Engineer: One residue stands out on this target: a glutamate near the C-terminal end of the chain, which several binder residues reach at once. The target is large ribosomal subunit protein uL18 from Silvanigrellales, possibly just one domain of it. The binder is a nanobody.

Target sequence: MYRLINRKRIRQLRKMRFWRRRSSDLTKPRLCIFKSNRHIQAQVIDDVKGIVVACASSIEADMKSTGLRGKTMALKVGSLVAERAKNAGVSSVVFDRNGFTYHGRVQVLADSAREAGLQF

Starting nanobody: QVQLVESGGRLVQTGGSLRLSCAASGDTSSNHAMGWFRQAPGKEREFVAAILWKRGSAYYADSVAGRFTISRDNAKNTVALQMNSLKPEDTAIYYCAALIYYRGGSFTVYWGQGTQVTVSS

Folding the sequences together gives this model.
């Protein structure tokens, strides 16, 4: 109980630190991470317009059919969201870890998105 | 389109070392990442290591972290796996894999034929 409660509180504090540090220039979209034990998703969000301009998720049918999991799925999700963002005219973003630590699948996804040419 | 050829698998003793190599040929211009998977008899194919092609960042399964090192040579289109401190649990067919990314969001995973690694006790 205490460990689980502390993890949720720590993540909320990280999310708040991100928003305090975000520059006043919101015209640069953010690459935001969503994950659970089984799945990972990335969204590129235009905060000025309030829209998602690109998204990729391990739950998409084409992604599920690959049988990939863990870090290899994160590689695939990262490359895909980066290509979709570029196709929508977005090449530069701010990385929003959404309160998750920068390691494991989150790091793999970010590195893969950079490999595909998304700048952040 | 892309063909992968592994080499270097053989019999080694527990605690030994072995280096696997994989050569990629064909249309490799859109290579995003390369890596290694392995399959032991009666088990599912499992991730071992991967490396991003341009950036060179490397990732490992927990079971091999600290013992295995993946590297690449962009000029030769090769990826290598240095395996140290080998254990009987590392016995498997090792497959080279390449993630080739195509414009429009499609991509393909190419697989090699596999190379047998056997670690005796």
């Amino acid at each position: 109980m205490y460990r689980l409660i502390n993890r949720k509180r720590i993540r909320q504090l990280r999310k708040m630190r991100f928003w305090r540090r975000r520059s006043s220039d919101l015209t640069k979209p953010r690459l935001c991470i969503f994950k659970s034990n089984r799945h990972i998703q990335a969204q590129v969000i235009d905060d000025v317009k309030g829209i998602v301009v690109a998204c990729a998720s391990s739950i998409e049918a084409d992604m599920k059919s690959t049988g990939l999991r863990g870090k290899t799925m994160a590689l695939k999700v990262g490359s895909l969201v980066a290509e979709r963002a570029k196709n929508a005219g977005v090449s530069s973003v701010v990385f929003d870890r959404n309160g998750f630590t920068y390691h494991g699948r989150v790091q793999v996804l970010a590195d893969s998105a950079r490999e595909a040419g998304l700048q952040f | 389109q892309v063909q992968l050829v592994e080499s270097g698998g053989r019999l080694v003793q527990t605690g030994g070392s072995l280096r696997l190599s994989c050569a990629a040929s064909g249309d490799t211009s859109s290579n995003h990442a390369m890596g290694w998977f392995r399959q032991a008899p009666g088990k599912e194919r499992e991730f071992v290591a991967a490396i991003l092609w341009k950036r060179g960042s490397a990732y490992y399964a927990d079971s091999v972290a600290g013992r295995f090192t993946i590297s690449r040579d962009n000029a030769k289109n090769t990826v290598a796996l240095q395996m140290n401190s080998l254990k009987p649990e590392d016995t498997a067919i090792y497959y080279c894999a390449a993630l080739i990314y195509y414009r429009g969001g499609s991509f393909t995973v190419y697989w090699g034929q596999g190379t047998q690694v056997t670690v005796s006790s």

Engineer: Numbering runs sequentially along each chain, not in an antibody scheme. What surrounds that glutamate?

Analyst: It is Glu115 of the target. In the starting model, the binder's His32, Leu52, Lys54 and Arg55 pack on it, and Trp53, Lys54 and Arg55 form backbone hydrogen bonds to it. Nearby, Tyr59 reaches the target's Val108 and Asp111. The third loop, CDR3, lies along a helix that includes Leu75, Lys76, Ser79, Leu80 and Glu83. Both the structures and the binding outcomes we discuss are computed predictions; nothing here has been measured in a laboratory.

Engineer: Then the starting design is the first incumbent. Step one makes two changes: histidine 32 to tyrosine in CDR1 and serine 57 to isoleucine in CDR2. His32 packs on the target's Ser79, Glu115 and Ala116 and hydrogen-bonds to Ser112, while Ser57 only brushes Asp111. Do these changes weaken binding?

Analyst: Yes, by a large margin in the prediction, so the incumbent stays. The model finds no reliable placement for the variant, so there are no new contacts to read. Tyrosine is bulkier than histidine and may fit poorly there, but the step cannot separate the two changes.

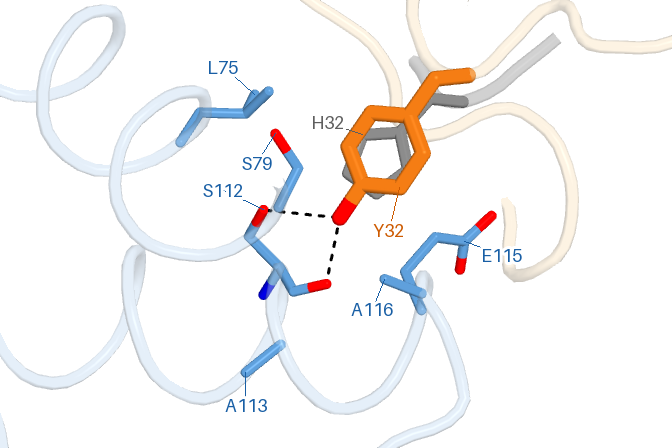
Histidine 32 to tyrosine, with the old side chain in gray, the new one in orange and target residues including Ser79, Ser112, Glu115 and Ala116 in blue. In every panel, a dashed line is a polar contact in that particular model; some don't hold up in repeat predictions, and the text doesn't count them.

Engineer: Step two works on CDR2: tryptophan 53 to phenylalanine, lysine 54 to glycine and tyrosine 59 to arginine. Trp53 gives Glu115 a backbone hydrogen bond. Lys54 packs on Glu115 and hydrogen-bonds to it through both backbone and side chain. Tyr59 packs on Val108 and Asp111 and hydrogen-bonds to Asp111. Is the set deleterious to binding of the target?

Analyst: Yes, strongly deleterious as predicted, and the incumbent stays. Again the pose is too uncertain to yield contacts. One plausible factor is that glycine removes a positively charged side chain beside acidic Glu115, but the three changes came together and none can be singled out.

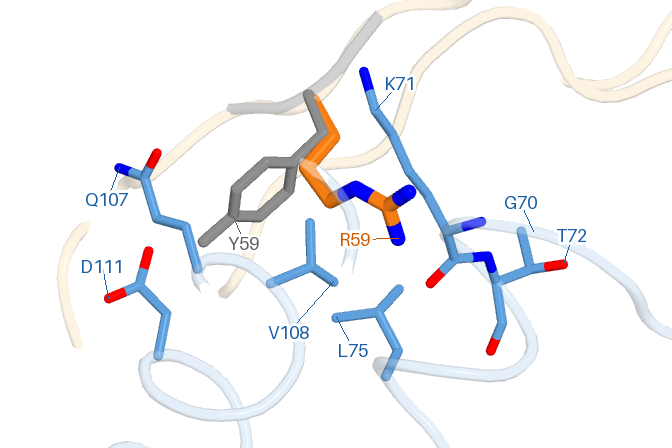
Tyrosine 59 to arginine, laid onto the earlier design's pose, near the target's Lys71, Leu75, Val108 and Asp111.

Engineer: Step three is a single change in CDR1, asparagine 31 to isoleucine. Asn31 has no steady contact with the target. Is it an upgrade?

Analyst: Yes, a predicted upgrade, and the variant becomes the incumbent. Ile31 makes no steady contact either. The binder's Phe107, in CDR3, now packs on the target's Leu80, but the contacts don't show how residue 31 would bring that about.

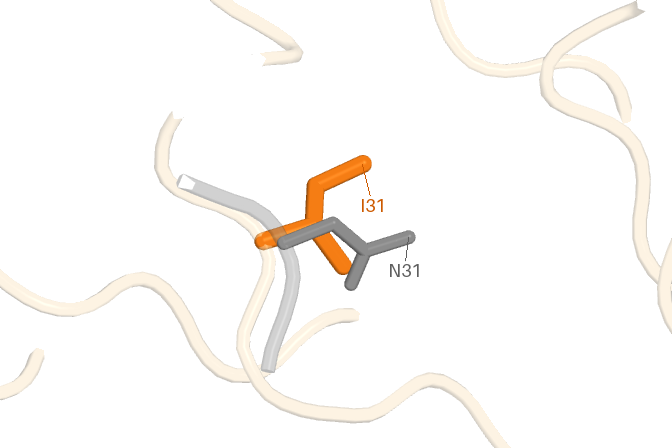
Asparagine 31 to isoleucine, with no target residue close enough to be drawn.

Engineer: Step four, with Ile31 carried forward, changes arginine 55 to asparagine, serine 57 to glycine and tyrosine 59 to phenylalanine. Arg55 packs on Arg114, a like charge, and on Glu115, which it also meets with a backbone hydrogen bond. Ser57 brushes Asp111, and Tyr59 packs on Val108 and Asp111 and hydrogen-bonds to Asp111. Does this weaken binding?

Analyst: Yes, it is predicted to bind worse, and the incumbent stays. Asn55 still hydrogen-bonds to Glu115 but no longer packs on Arg114, and Gly57 has no steady contact. Phe59 packs on Lys71, Leu75 and Val108 but loses Asp111. Elsewhere, Ala33 and Leu52 come away from Leu75. Phenylalanine lacks tyrosine's hydroxyl, which may explain the lost hydrogen bond, though the overall result belongs to all three changes.

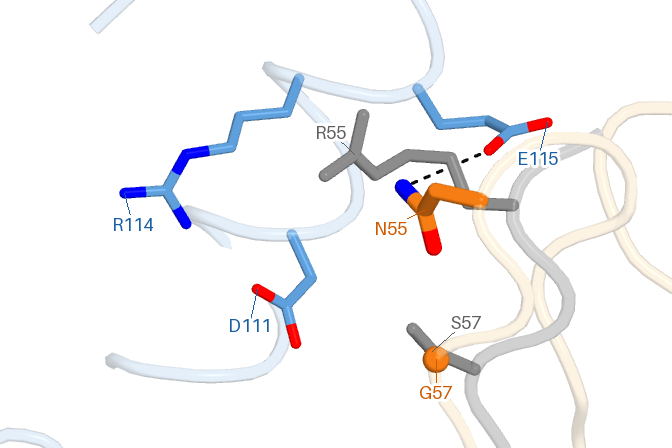
Arginine 55 to asparagine and serine 57 to glycine, near the target's Asp111, Arg114 and Glu115.

Engineer: Step five tests position 59 alone: tyrosine 59 to glycine. The old contacts are the same, with Val108 and Asp111. Is that deleterious?

Analyst: Yes, severely so in the prediction. The incumbent stays, and the variant has no dependable pose. Glycine has no side chain to fill the space or reach Asp111, which is the likely reason.

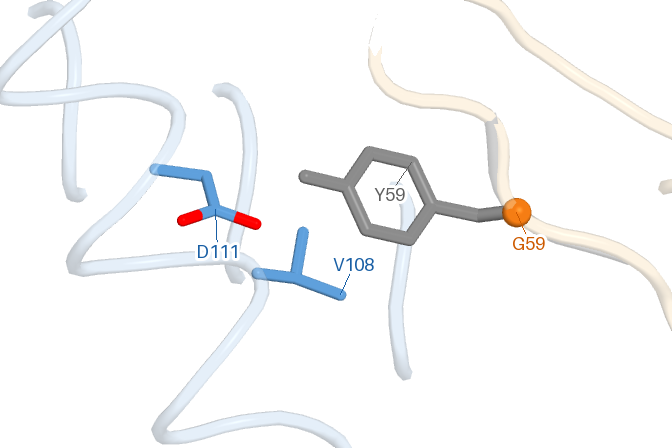
Tyrosine 59 to glycine, laid onto the earlier design's pose, beside the target's Val108 and Asp111.

Engineer: Step six combines alanine 33 to valine, tryptophan 53 to leucine and leucine 99 to tryptophan. Ala33 packs on Leu75, Trp53 offers its backbone hydrogen bond to Glu115, and Leu99, in CDR3, grazes Leu75. Is this an upgrade?

Analyst: No, a steep downgrade by prediction, and the incumbent stays. No trustworthy pose emerges. Two of the changes add bulk near Leu75, which may crowd the interface, but the blame cannot be divided.

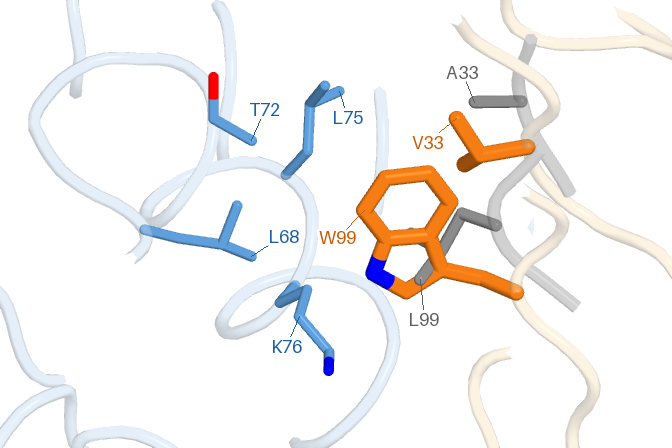
Leucine 99 to tryptophan and alanine 33 to valine, near the target's Leu68, Thr72, Leu75 and Lys76.

Engineer: Step seven is arginine 55 to lysine, alone. Arg55 still packs on Arg114 and Glu115 and keeps its backbone hydrogen bond to Glu115. Does the change weaken binding?

Analyst: Yes, the predicted loss is large, and the incumbent stays. The variant's position is not modelled with confidence. Lysine keeps the positive charge, so losing charge cannot be the cause, and the contacts offer no other clear explanation.

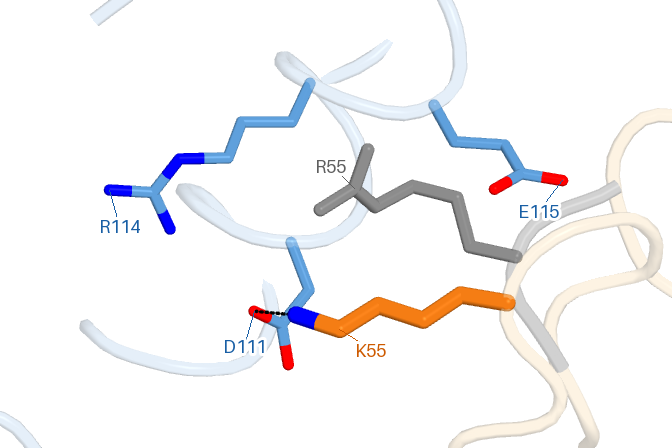
Arginine 55 to lysine, near the target's Asp111, Arg114 and Glu115.

Engineer: Step eight is alanine 33 to histidine, alone. Ala33 packs on Leu75. Is it deleterious to binding?

Analyst: Yes, markedly deleterious in the prediction. The incumbent stays, and no contacts can be read with confidence. Histidine is larger and more polar than alanine, probably a poor match beside Leu75.

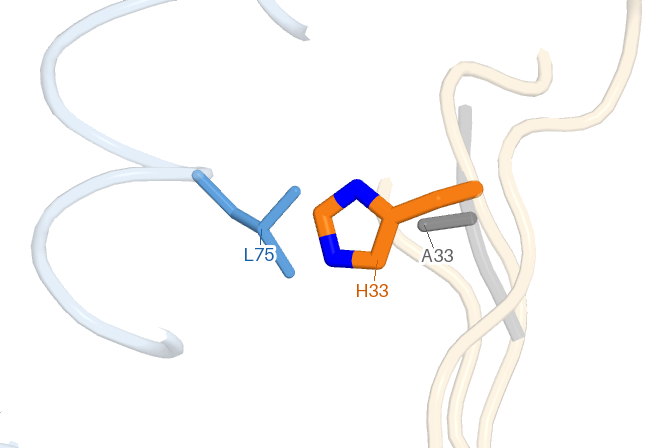
Alanine 33 to histidine, beside the target's Leu75.

Engineer: Step nine pairs histidine 32 to asparagine with isoleucine 100 to valine. His32 has its contacts with Ser79, Ser112, Glu115 and Ala116; Ile100, in CDR3, has none that is steady. Is the pair an upgrade?

Analyst: No, it is predicted to be far worse, and the incumbent stays. The model cannot place the variant securely. Asparagine is smaller than histidine and has no aromatic ring, so it may pack less well, but the valine change came with it.

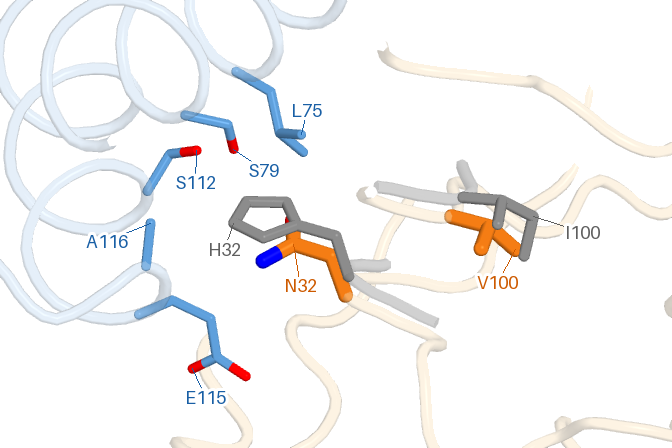
Histidine 32 to asparagine and isoleucine 100 to valine, near the target's Leu75, Ser79, Ser112, Glu115 and Ala116.

Engineer: Step ten is a small trim late in CDR3, valine 109 to alanine. Val109 just grazes the target's Leu68. Does that weaken binding?

Analyst: Yes, heavily, according to the prediction, and the incumbent stays. Ala109 has no steady contact. Phe47 also loses Thr72, Tyr101 loses its hydrogen bond to Glu83, and Phe107 loses Leu80. Alanine is smaller, but that alone hardly accounts for so broad a loss.

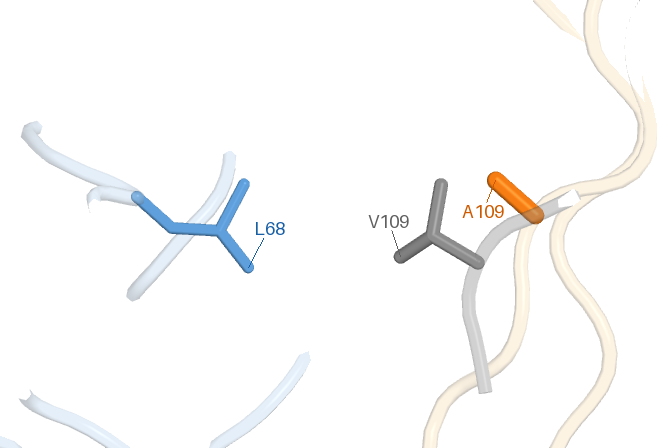
Valine 109 to alanine, near the target's Leu68.

Engineer: Step eleven changes leucine 52 to alanine and phenylalanine 107 to histidine. Leu52 packs on Leu75, Asp111, Ser112 and Glu115. Phe107 packs on Ser79 and Leu80, with a backbone hydrogen bond to Lys76. Is this deleterious?

Analyst: Yes, the predicted damage is large. The incumbent stays, with no firm pose for the variant. Both changes reduce hydrophobic surface, a reasonable suspect, though their effects are not separated.

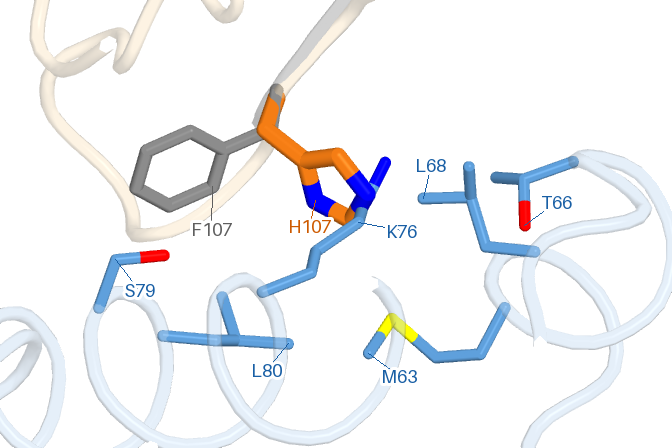
Phenylalanine 107 to histidine, laid onto the earlier design's pose, near target residues including Met63, Thr66, Lys76 and Leu80.

Engineer: Step twelve changes leucine 52 to threonine and lysine 54 to arginine. Leu52's four contacts are as before, and Lys54 packs on and hydrogen-bonds to Glu115. Is it an upgrade?

Analyst: No, a pronounced downgrade in the prediction, and the incumbent stays. Thr52 keeps only Glu115. Arg54 still packs on Glu115 and hydrogen-bonds to the backbone of both Arg114 and Glu115. Ala33 also loses Leu75. Threonine is smaller and more polar than leucine, which fits the lost packing, but the arginine change is not cleared.

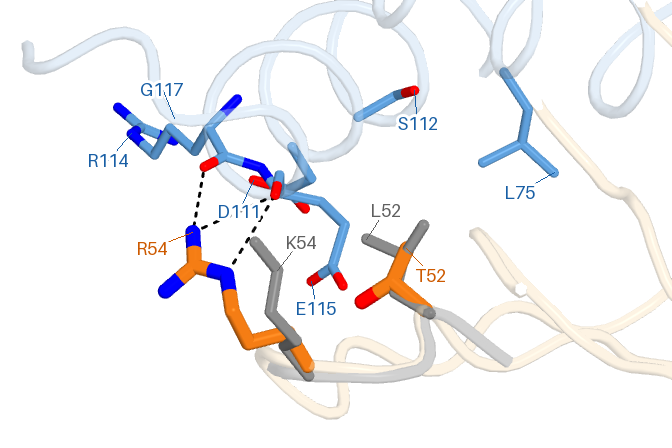
Leucine 52 to threonine and lysine 54 to arginine, near the target's Leu75, Asp111, Ser112, Arg114 and Glu115.

Engineer: Step thirteen is glycine 105 to serine in CDR3. Gly105 lightly touches Leu80 and Glu83. Does it weaken binding?

Analyst: No, predicted binding looks about the same, and the incumbent is kept. Ser105 has no steady contact, so little was there to lose.

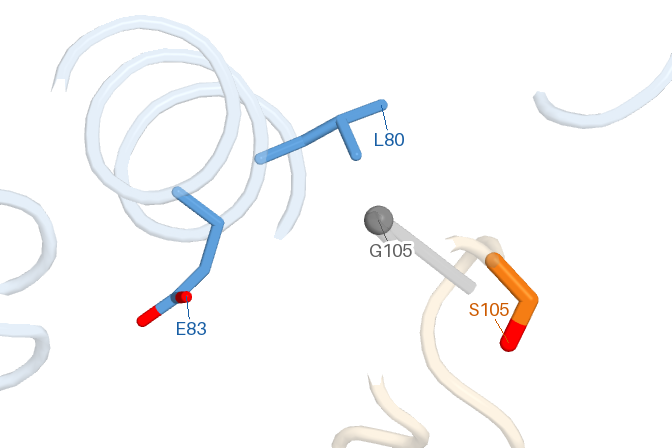
Glycine 105 to serine, near the target's Leu80 and Glu83.

Engineer: Step fourteen is tyrosine 101 to leucine, also in CDR3. Tyr101 packs on Glu83 and hydrogen-bonds to it. Is losing that deleterious?

Analyst: No, the change is predicted to be advantageous, and the variant becomes the incumbent. Leu101 packs on Ser79 and Glu83, and Leu99 now packs on Leu75, while Phe107 gives up its backbone hydrogen bond to Lys76. The added hydrophobic packing may outweigh the lost hydrogen bonds.

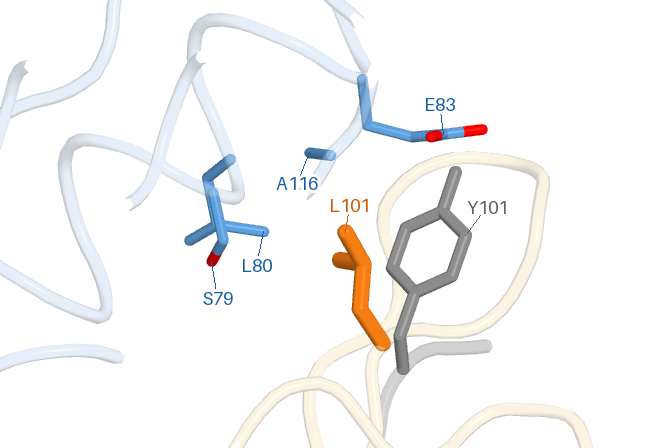
Tyrosine 101 to leucine, near the target's Ser79, Leu80, Glu83 and Ala116.

Engineer: Step fifteen, with Leu101 carried forward, pairs arginine 103 to lysine with valine 109 to aspartate. Arg103 brushes Glu83, and Val109 has no steady contact in this incumbent. Is the pair an upgrade?

Analyst: Yes, a predicted upgrade, and both changes are carried forward. Asp109 forms a salt bridge with Lys76, while Lys103 still only brushes Glu83. Leu99 shifts from Leu75 to Lys76, and Phe107 gains Asp62. The opposite charges of Asp109 and Lys76 offer a likely reason, though the lysine change was not tested apart.

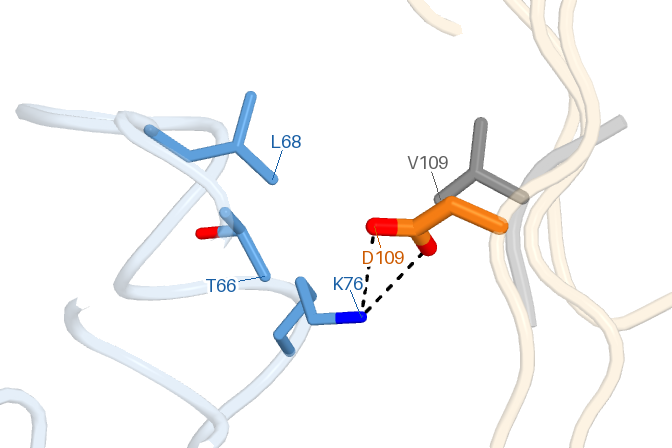
Valine 109 to aspartate, near the target's Thr66, Leu68 and Lys76.

Engineer: Step sixteen is alanine 58 to threonine in CDR2. Ala58 has no steady contact. Does the change weaken binding?

Analyst: No, predicted binding is essentially unaffected, and the incumbent remains. Thr58 doesn't reach the target steadily either, which fits the flat result.

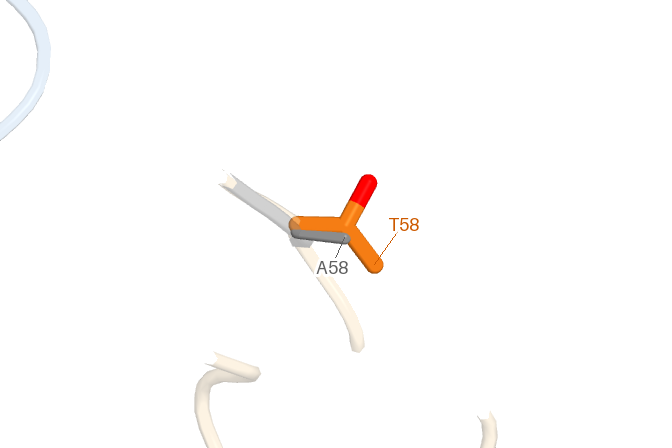
Alanine 58 to threonine, with no target residue close enough to be drawn.

Engineer: Step seventeen makes three changes: serine 57 to asparagine, leucine 99 to tyrosine and tyrosine 102 to histidine. Ser57 brushes Asp111, Leu99 packs on Lys76, and Tyr102 brushes Glu83. Are they deleterious together?

Analyst: No, together they are predicted to be advantageous, and all three join the incumbent. Asn57 packs on Asp111. Tyr99 packs on Leu75, Lys76 and Ser79 and hydrogen-bonds to Ser79; His102 still only brushes Glu83. Leu101 adds Leu80, and the backbones of Lys103 and Gly105 hydrogen-bond to Asn87 and Arg84. Gly104's backbone bond to Glu83 is lost, as is Phe107's packing on Lys76. Tyrosine's ring and hydroxyl suit the new contacts at 99, but the gain belongs to the set.

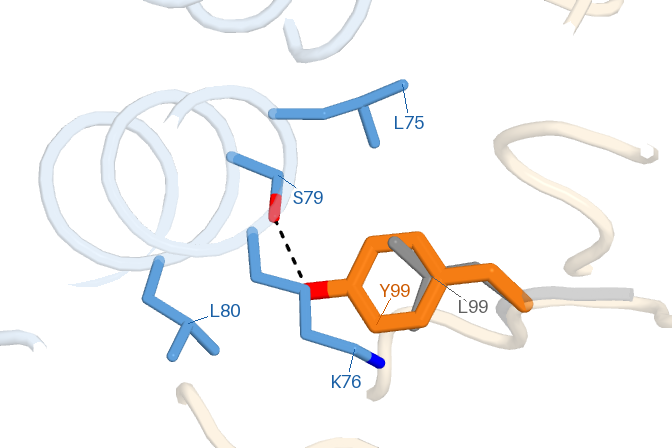
Leucine 99 to tyrosine, near the target's Leu75, Lys76, Ser79 and Leu80.

Engineer: Step eighteen returns to arginine 55, now changed to tyrosine. Arg55 still packs on Arg114 and Glu115, with its backbone bond to Glu115. Is it an upgrade?

Analyst: No, more of a sidegrade: predicted binding is about the same, and the incumbent stays. Tyr55 keeps the packing and backbone hydrogen bond on Glu115 but not the contact with Arg114. That contact brought two like charges together, so losing it may cost little.

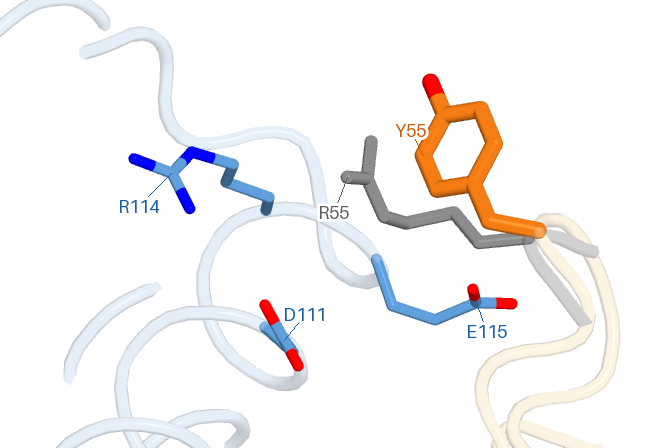
Arginine 55 to tyrosine, near the target's Asp111, Arg114 and Glu115.

Engineer: So which design is the overall best?

Analyst: The incumbent from step seventeen, predicted to bind far better than the start. It carries Ile31, Asn57, Tyr99, Leu101, Lys103, His102 and Asp109, and its interface is modelled with confidence.

Final design: QVQLVESGGRLVQTGGSLRLSCAASGDTSSIHAMGWFRQAPGKEREFVAAILWKRGNAYYADSVAGRFTISRDNAKNTVALQMNSLKPEDTAIYYCAAYILHKGGSFTDYWGQGTQVTVSS

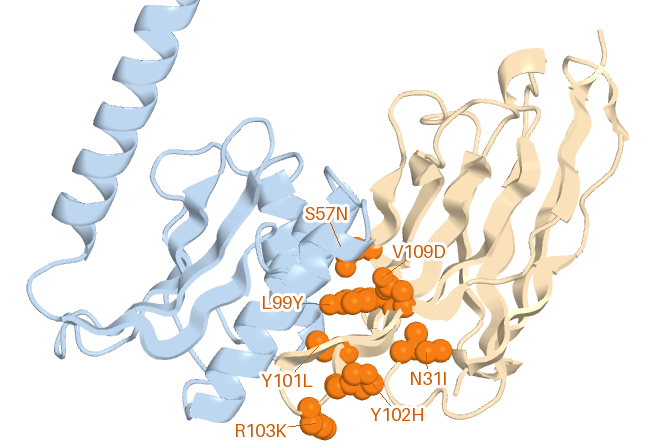
The whole final complex, with the target in pale blue, the binder in pale orange and the side chains that differ from the start as orange spheres.

Engineer: What does this target want from a binder?

Analyst: Around Glu115 and Asp111, the predictions favor keeping tyrosine at 59. Glycine alone is heavily penalized there, and arginine and phenylalanine both sit in losing sets. They also favor a small residue at 33 beside Leu75: histidine alone fails, and valine fails in company. Leucine 52, histidine 32, tryptophan 53 and lysine 54 look worth keeping, but every change to them came with others, so that advice is softer. At 55, arginine and tyrosine are predicted to serve equally well, while lysine is not, so positive charge is not the deciding feature.

Along the helix from Leu75 to Glu83, the predictions favor leucine at 101, the clearest single gain with visible new contacts. Tyrosine at 99 and asparagine at 57 look promising but were tested together. Phenylalanine 107 packs on hydrophobic residues such as Met63 and Leu80, and its one replacement, histidine, failed alongside another change. At 109, aspartate can pair with Lys76, whereas trimming valine to alanine is costly.

What to avoid is bulk at 33, an empty position 59, and the assumption that a similar residue is a safe one: arginine to lysine at 55 and valine to alanine at 109 are both predicted to be very costly. Positions 58 and 105 tolerated the single changes tried, and isoleucine 31 helps for reasons the contacts don't reveal.